User: The target is dihydrofolate reductase from a Bacteroidales bacterium: MNNIRNITLIAVVGNHFELGYQNRLLCHLPKDLHHFKSLTLNHTVVMGRKTWDSLPIKPLPQRRNIVLSRRQQLTLSGAEVFNSINEILAATQNEPELFIIGGASIYQLFLPLANKLHLTRVLSDFRADVYFPEIDFNAWQLVHEAKVPKEKENPYNFTFQTYEAKATID

The starting minibinder is: MEEAQKYVEKKLKKIIKKLGIDEKDVNPYIFPQNEGKYWKAALIDKETNEIVKIIHLKYDPEEQ

Co-folded model of the target and the binder:
Amino acid sequence: MNNIRNITLIAVVGNHFELGYQNRLLCHLPKDLHHFKSLTLNHTVVMGRKTWDSLPIKPLPQRRNIVLSRRQQLTLSGAEVFNSINEILAATQNEPELFIIGGASIYQLFLPLANKLHLTRVLSDFRADVYFPEIDFNAWQLVHEAKVPKEKENPYNFTFQTYEAKATID
Amino acid sequence: MEEAQKYVEKKLKKIIKKLGIDEKDVNPYIFPQNEGKYWKAALIDKETNEIVKIIHLKYDPEEQ
Repeated sequence: MNNIRNITLIAVVGNHFELGYQNRLLCHLPKDLHHFKSLTLNHTVVMGRKTWDSLPIKPLPQRRNIVLSRRQQLTLSGAEVFNSINEILAATQNEPELFIIGGASIYQLFLPLANKLHLTRVLSDFRADVYFPEIDFNAWQLVHEAKVPKEKENPYNFTFQTYEAKATID
Repeated sequence: MEEAQKYVEKKLKKIIKKLGIDEKDVNPYIFPQNEGKYWKAALIDKETNEIVKIIHLKYDPEEQ
């Protein structure tokens, strides 16, 4: 059996849980990039092919990069490519945490397994064709929140939020 | 944590049988919560790679 302790989703979303538009991120947030790096460094990150293609630097340095793709015989320099959630979970069975970094279909796939969420909530509406999956926030406990005010190099007010899944018994 | 994991694995096998799921058709995965007091188990079909069932368990060493 697999003994991963944390499966953590990490995402940047707008007011309506917008993720992106036409394969582009909503906005550029330098403080969020630093926050993302600080959380994920020296850990394993899991992403879809579209998210991999969007990375300005690939692989993400000092992290194990995993890409989930249904394409047969796909190889990506600097990443391990798997075709299924079973393969990913088997390949990571001894890791204390997996960071799920997108996109929307990958978030949807891992959400039932997740026990932690890092959401950067950008306090703006964005044009979007891709959205973060629906969250029942009654099942999640907000455990940390930090507000980041708008500045000349950060044109948006945003908030870092961390949630932990509430324990459930059947 | 090792004791809680063994307890949950044993209990999960009984639940899988009770649900009428063939053990050879699924991969079971378990995830601790609250330092091993609570656990989430996922049964994922080996062929389809779909989550078949999510099961929530409590570690209770005095339970039969």

Advisor: All structures and binding changes here are computed from modelled interfaces, not measured.

User: The first variant has p.Pro28Thr and p.Tyr29Trp in the binder's first strand. Pro28 makes no lasting contact, while Tyr29 meets target Asn2 and Leu89 and hydrogen-bonds to Asn86. What happens?

Advisor: Predicted binding is improved, and this becomes the reference. Trp29 retains a hydrogen bond to target Asn86 and lies against Asn86, Leu89 and Ala90. Its broader ring probably covers this helix better, though Thr28, without steady contact, could contribute through strand shape.

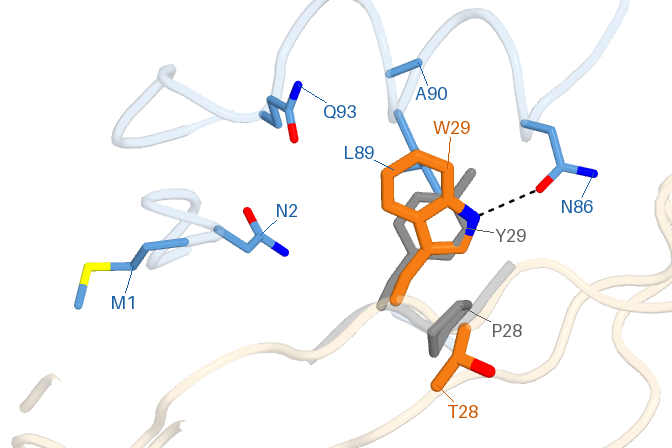
Changes p.Pro28Thr and p.Tyr29Trp near target Asn86, Leu89 and Ala90, with old side chains gray, new ones orange and target residues blue. Only one of the repeated predictions is pictured each time, with dashes for its possible hydrogen bonds; the text goes by what most predictions agree on, which may be fewer bonds.

User: What about p.Lys40His and p.Ile44Met in the second strand? Lys40 touches target Leu113 and hydrogen-bonds to the Pro112 and Ala114 backbone; Ile44 rests on Ile85 and Asn86.

Advisor: The pair is predicted to be highly damaging, leaving no reliable binding pose. Histidine may be too short to reach those backbone carbonyls, but methionine could also be responsible.

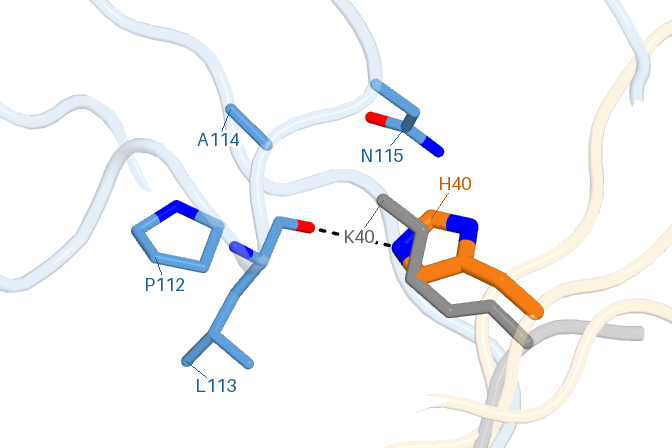
Change p.Lys40His beside target Pro112, Leu113 and Ala114.

User: And p.His56Gln with p.Lys58Glu, in the third strand? His56 lies along target Thr168, Ile169 and Asp170, hydrogen-bonding to Thr168 and, through its backbone, Asp170. Lys58 leans on Ile169.

Advisor: They are predicted to diminish binding. Gln56 only grazes target Ala167, and Glu58 has no stable partner. The grip on the target's tail seems to slip, and added negative charge may suit its acidic end poorly.

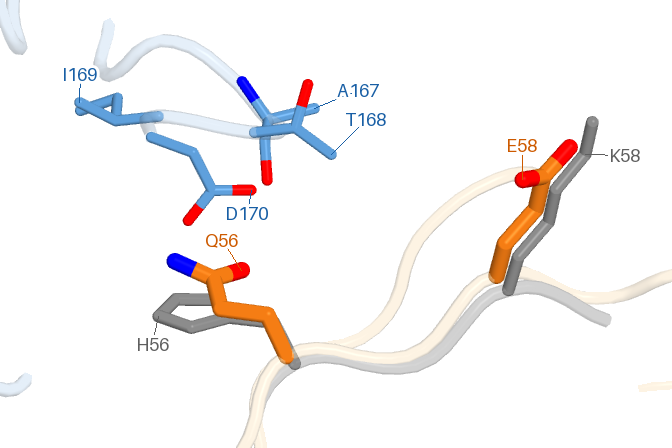
Changes p.His56Gln and p.Lys58Glu near target Ala167 to Asp170.

User: How do p.Ile30Met and p.Ile55Leu fare? In the first strand, Ile30's backbone hydrogen-bonds to target Asn2; in the third, Ile55 brushes Asp170.

Advisor: Predicted binding is essentially unchanged, and the reference stays. Both contacts persist, probably because neither depends much on side-chain shape.

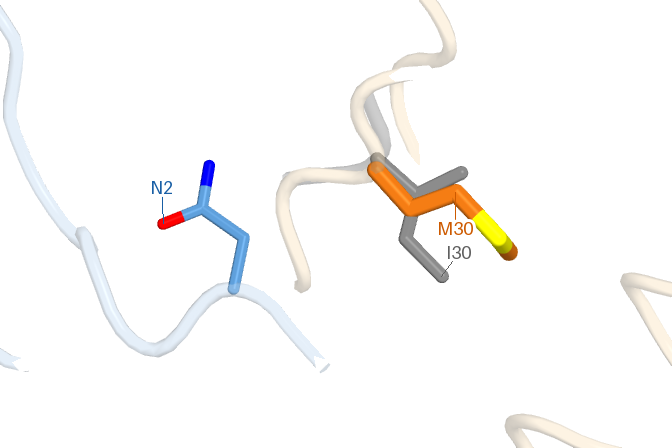
Change p.Ile30Met beside target Asn2.

User: Suppose His56 and Lys58, which hold the target's tail, undergo p.His56Ile and p.Lys58Met?

Advisor: That is predicted to be deleterious. Met58 still covers target Ile169, but Ile56 only skims Thr168 and loses the hydrogen bonds, making position 56 the likelier cause.

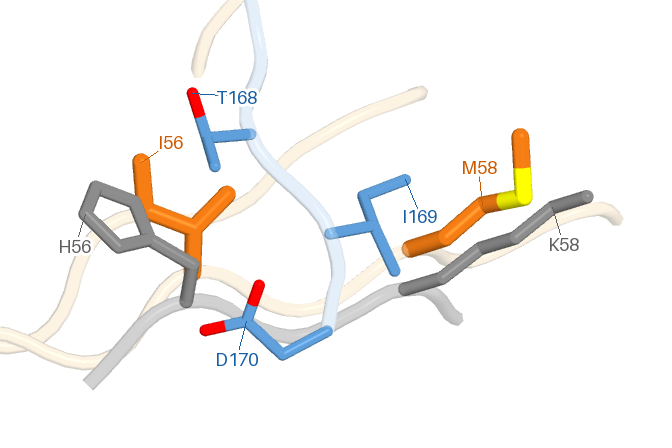
Changes p.His56Ile and p.Lys58Met beside target Thr168, Ile169 and Asp170.

User: What of p.Glu2Val and p.Gln33Tyr? Glu2, in the binder's helix, has no steady partner; Gln33, in the first strand, grazes target Asn115.

Advisor: Predicted binding is reduced. Val2 remains unengaged, and Tyr33 reaches target Ala167, but binder His56 loses its hydrogen bond to Thr168. The bulky ring may nudge the tail aside.

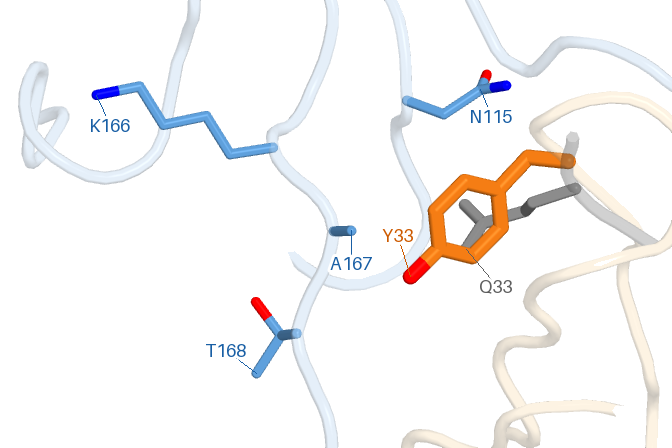
Change p.Gln33Tyr near target Asn115 and Ala167.

User: Consider p.Trp29Tyr with p.His56Thr. Trp29 covers target Asn86, Leu89 and Ala90, and His56 spans Thr168 to Asp170.

Advisor: The combination is predicted to be harmful. Tyr29 bonds to target Asn86 and touches Leu89 but misses Ala90. Thr56 hydrogen-bonds to Thr168 and Asp170 but no longer nestles against Ile169 and Asp170. Both smaller residues probably bury less surface.

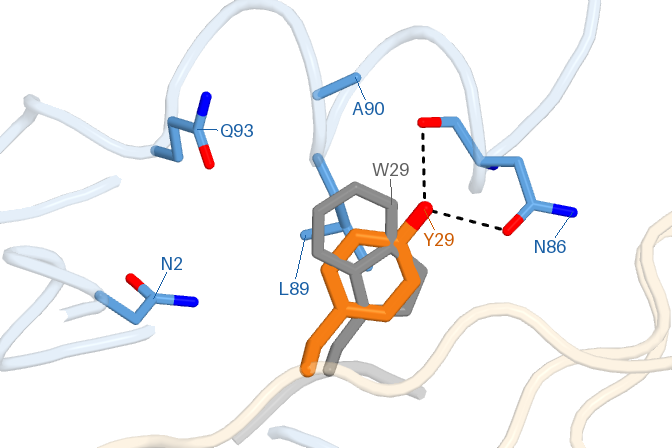
Change p.Trp29Tyr near target Asn86, Leu89 and Ala90.

User: And p.His56Thr at that same tail contact, paired with p.Glu9Lys, where helix residue Glu9 has no regular partner?

Advisor: This is predicted to diminish binding. Lys9 just reaches target Met1, while Thr56 again bonds to Thr168 and Asp170 without covering Ile169. The recurrence suggests that histidine's ring matters, although it is never changed alone.

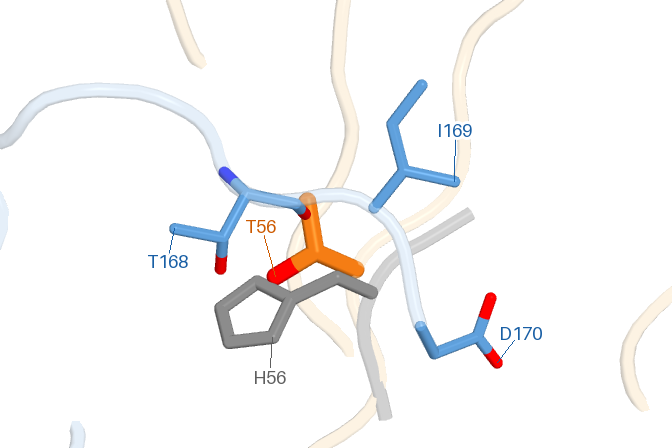
Change p.His56Thr beside target Thr168, Ile169 and Asp170.

User: Next come p.Gln5Gly and p.Lys40Leu. Helix residue Gln5 brushes target Met1 and Asn2, and Lys40 bonds to the backbone around Leu113.

Advisor: They are predicted to be damaging. Gly5 only brushes target Met1, and Leu40 touches Leu113 but cannot donate side-chain hydrogen bonds. Binder Ile30 gains backbone pairing with Asn2 and binder Ala42 meets Leu113, yet His56 loses Thr168. The missing amine is a plausible cause, and glycine may also loosen the helix.

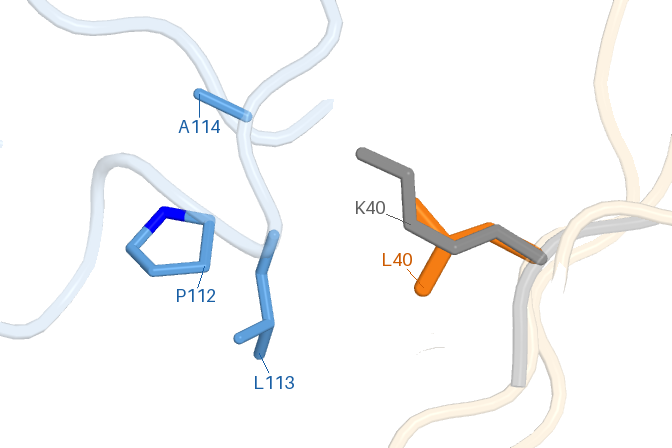
Change p.Lys40Leu near target Pro112, Leu113 and Ala114.

User: How about p.Phe31Val and p.Lys58Gln? Phe31, in the first strand, sits against target Asn2, Ile4, Ile7 and Leu113; Lys58 touches Ile169.

Advisor: Predicted binding is sharply reduced, and no dependable complex emerges. Valine probably leaves this hydrophobic patch underfilled, though Gln58 may share the blame.

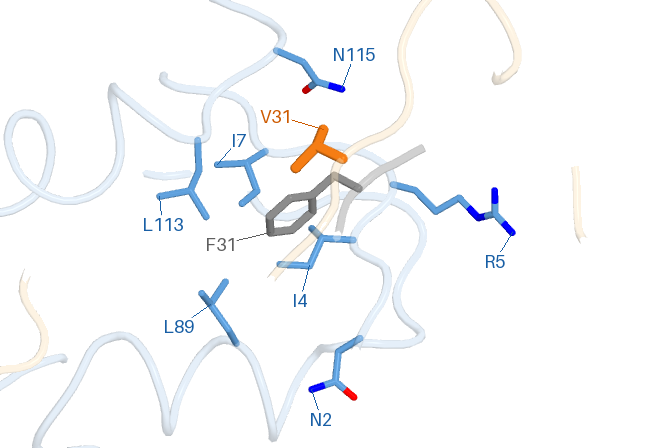
Change p.Phe31Val near target Ile4, Ile7 and Leu113.

User: What do p.Asn27Ser and p.Trp29Ile do? Both first-strand residues hydrogen-bond to target Asn86, and Trp29 also covers Leu89 and Ala90.

Advisor: They are predicted to be severely deleterious, with no trustworthy pose. Serine is shorter and isoleucine has neither a ring nor a polar group, so the hold on Asn86 may fail from both sides.

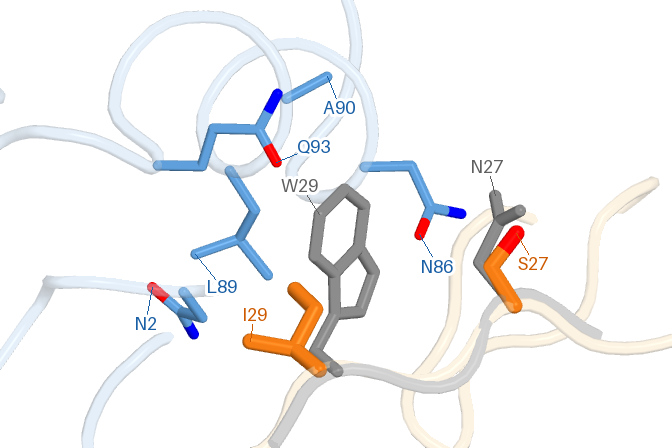
Changes p.Asn27Ser and p.Trp29Ile, overlaid on the reference pose near target Asn86, Leu89 and Ala90.

User: And p.Glu2Arg with p.Asp45Glu? Glu2 is unengaged, and Asp45, in the second strand, bonds through its backbone to target Asn86.

Advisor: Predicted binding is reduced. Arg2 finds no partner, Glu45 keeps the backbone bond, and binder Ile44 loses target Ile85. These small differences do not clearly explain the result.

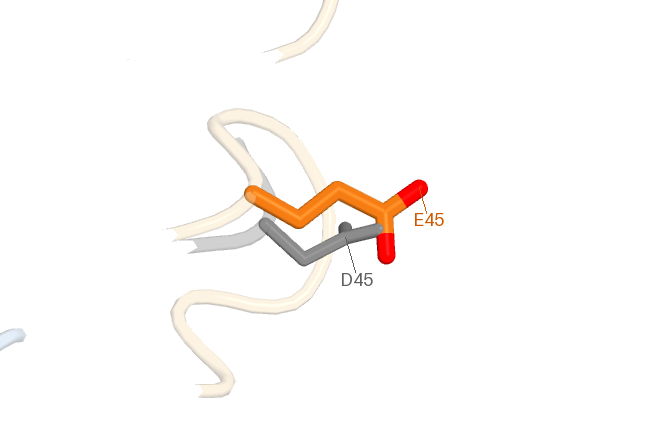
Change p.Asp45Glu, with no target residue near enough to draw.

User: What follows from p.Glu2Ile and p.Tyr38Asp? Glu2 lacks steady contacts, while second-strand Tyr38 rests on target Ala167 and Ile169.

Advisor: The variant is predicted to be harmful. Ile2 stays unengaged, Asp38 merely grazes target Ala167, and binder His56 loses Ile169 and its backbone bonds to Asp170. The tyrosine ring probably helps position the tail, which a small charged group would do poorly.

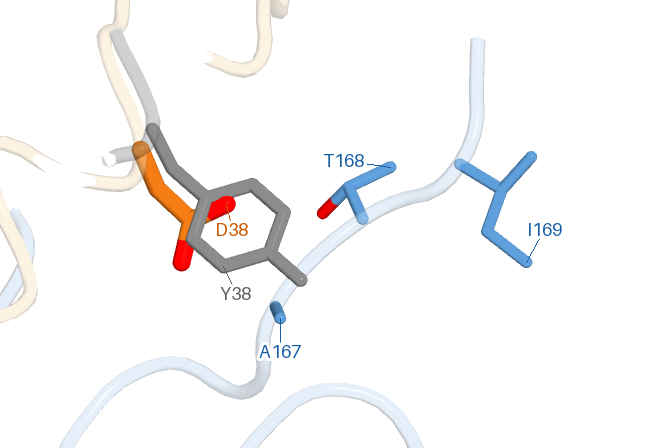
Change p.Tyr38Asp near target Ala167, Thr168 and Ile169.

User: Take p.Phe31Leu and p.Asp45Asn. Phe31 fills the patch around target Ile4, Ile7 and Leu113, and Asp45's backbone bonds to Asn86.

Advisor: These are predicted to diminish binding. Asn45 preserves its bond and binder Ile30 gains backbone pairing with target Ile4, but Leu31 touches only Ile4. Leucine apparently lacks the ring's reach.

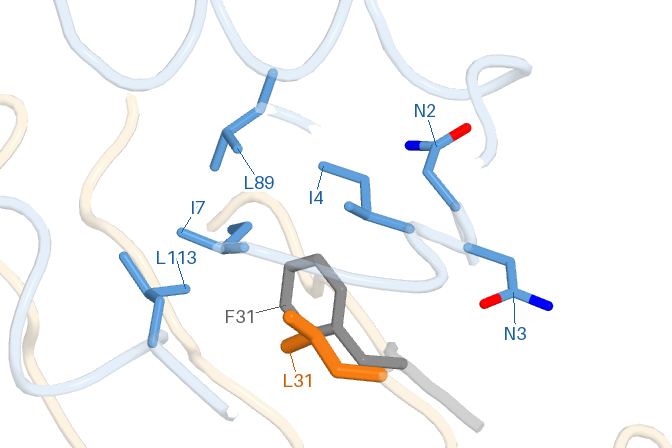
Change p.Phe31Leu near target Ile4, Ile7 and Leu113.

User: What about p.Val8Thr and p.Asn49Asp? Helix residue Val8 makes no lasting contact; loop residue Asn49 hydrogen-bonds to target Ser84 and Asn86.

Advisor: The pair is predicted to be beneficial and becomes the reference. Asp49 forms a salt bridge with target Arg70, lies against Ser84 and Ile85, and hydrogen-bonds to Asn86 and the backbone of Ile85 and Asn86. Binder Ile44 loses Ile85, and Thr8 has no steady partner. A carboxylate suits both arginine and the exposed amides at a helix's start, so Asp49 is the likelier contributor, though it is not tested alone.

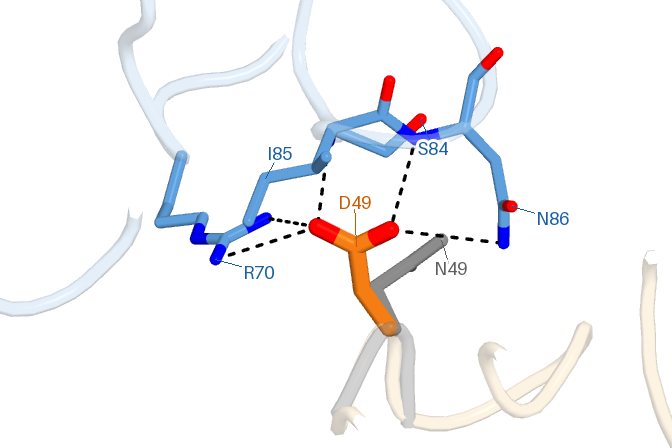
Change p.Asn49Asp among target Arg70, Ser84, Ile85 and Asn86.

User: And p.Glu9Lys with p.Gln33Glu? Here Glu9 brushes target Met1, and Gln33 brushes Asn115.

Advisor: Predicted binding is reduced against the new reference. Lys9 has no stable contact, Glu33 still grazes target Asn115, and binder Trp29 loses a contact with Asn2. Such peripheral shifts leave the cause unclear.

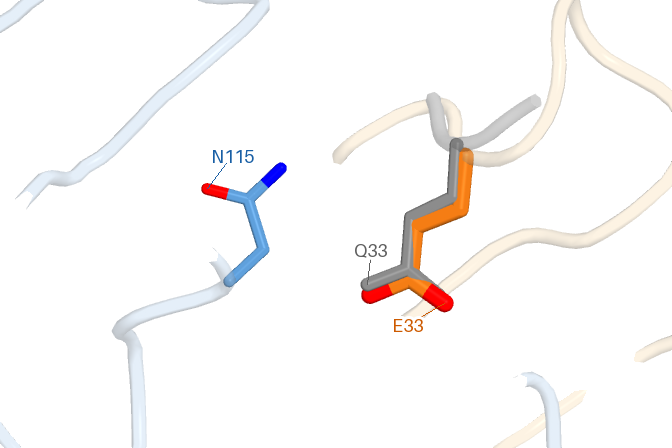
Change p.Gln33Glu beside target Asn115.

User: What happens with p.Asn27Asp and p.Phe31Tyr? Asn27 hydrogen-bonds to target Asn86, and Phe31 now touches Ile4, Ile7 and Leu89.

Advisor: They are predicted to be highly damaging, with no credible pose. Tyrosine may push a hydroxyl into a nonpolar patch, while aspartate gives up the amide's hydrogen-bond donor. Either could account for it.

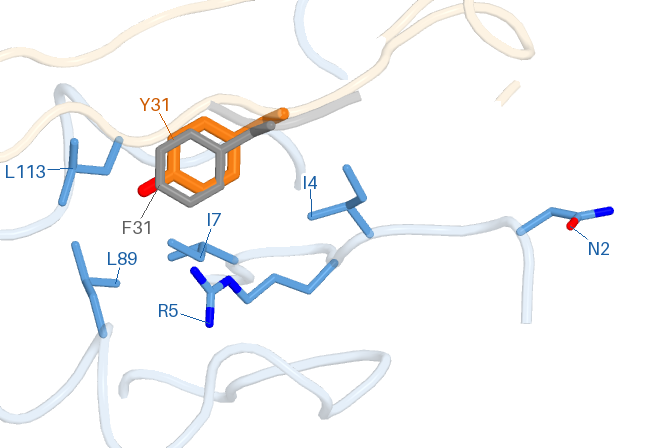
Change p.Phe31Tyr near target Ile4, Ile7 and Leu89.

User: Which design comes out best?

Advisor: It carries p.Val8Thr, p.Pro28Thr, p.Tyr29Trp and p.Asn49Asp, with a confidently modelled interface and predicted binding greatly improved over the start: MEEAQKYTEKKLKKIIKKLGIDEKDVNTWIFPQNEGKYWKAALIDKETDEIVKIIHLKYDPEEQ

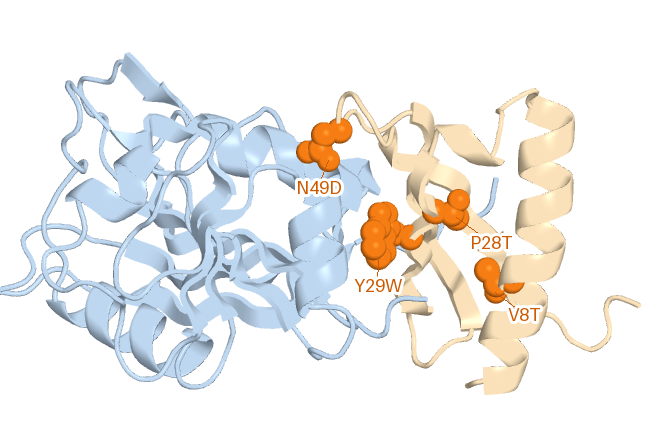
The final complex, with the target pale blue, the binder pale orange and changed side chains as orange spheres.

User: What does this target want from a binder?

Advisor: The predictions favor a binder whose strands and loop hold several neighboring sites, though paired changes make each position's role an inference.

Around target Asn86, they favor an amide at binder position 27, tryptophan at 29 extending over Leu89 and Ala90, and aspartate at 49 facing Arg70, with Ile44 and the backbone of 45 in support. The hydrophobic patch at target Ile4 and Ile7 suits phenylalanine at 31. The backbone from target Pro112 to Ala114 suits a long donor, lysine, at 40, with binder Ile51 against Pro112 and Leu113. The target's tail, Ala167 to Asp170, suits rings at 38 and 56, with Lys58 alongside.

Conservative hydrophobic changes at 30 and 55 are predicted to be tolerated. The predictions argue against shrinking the interface rings, adding a hydroxyl at 31, removing Lys40's amine, or gaining a peripheral contact at the expense of the hold on the tail.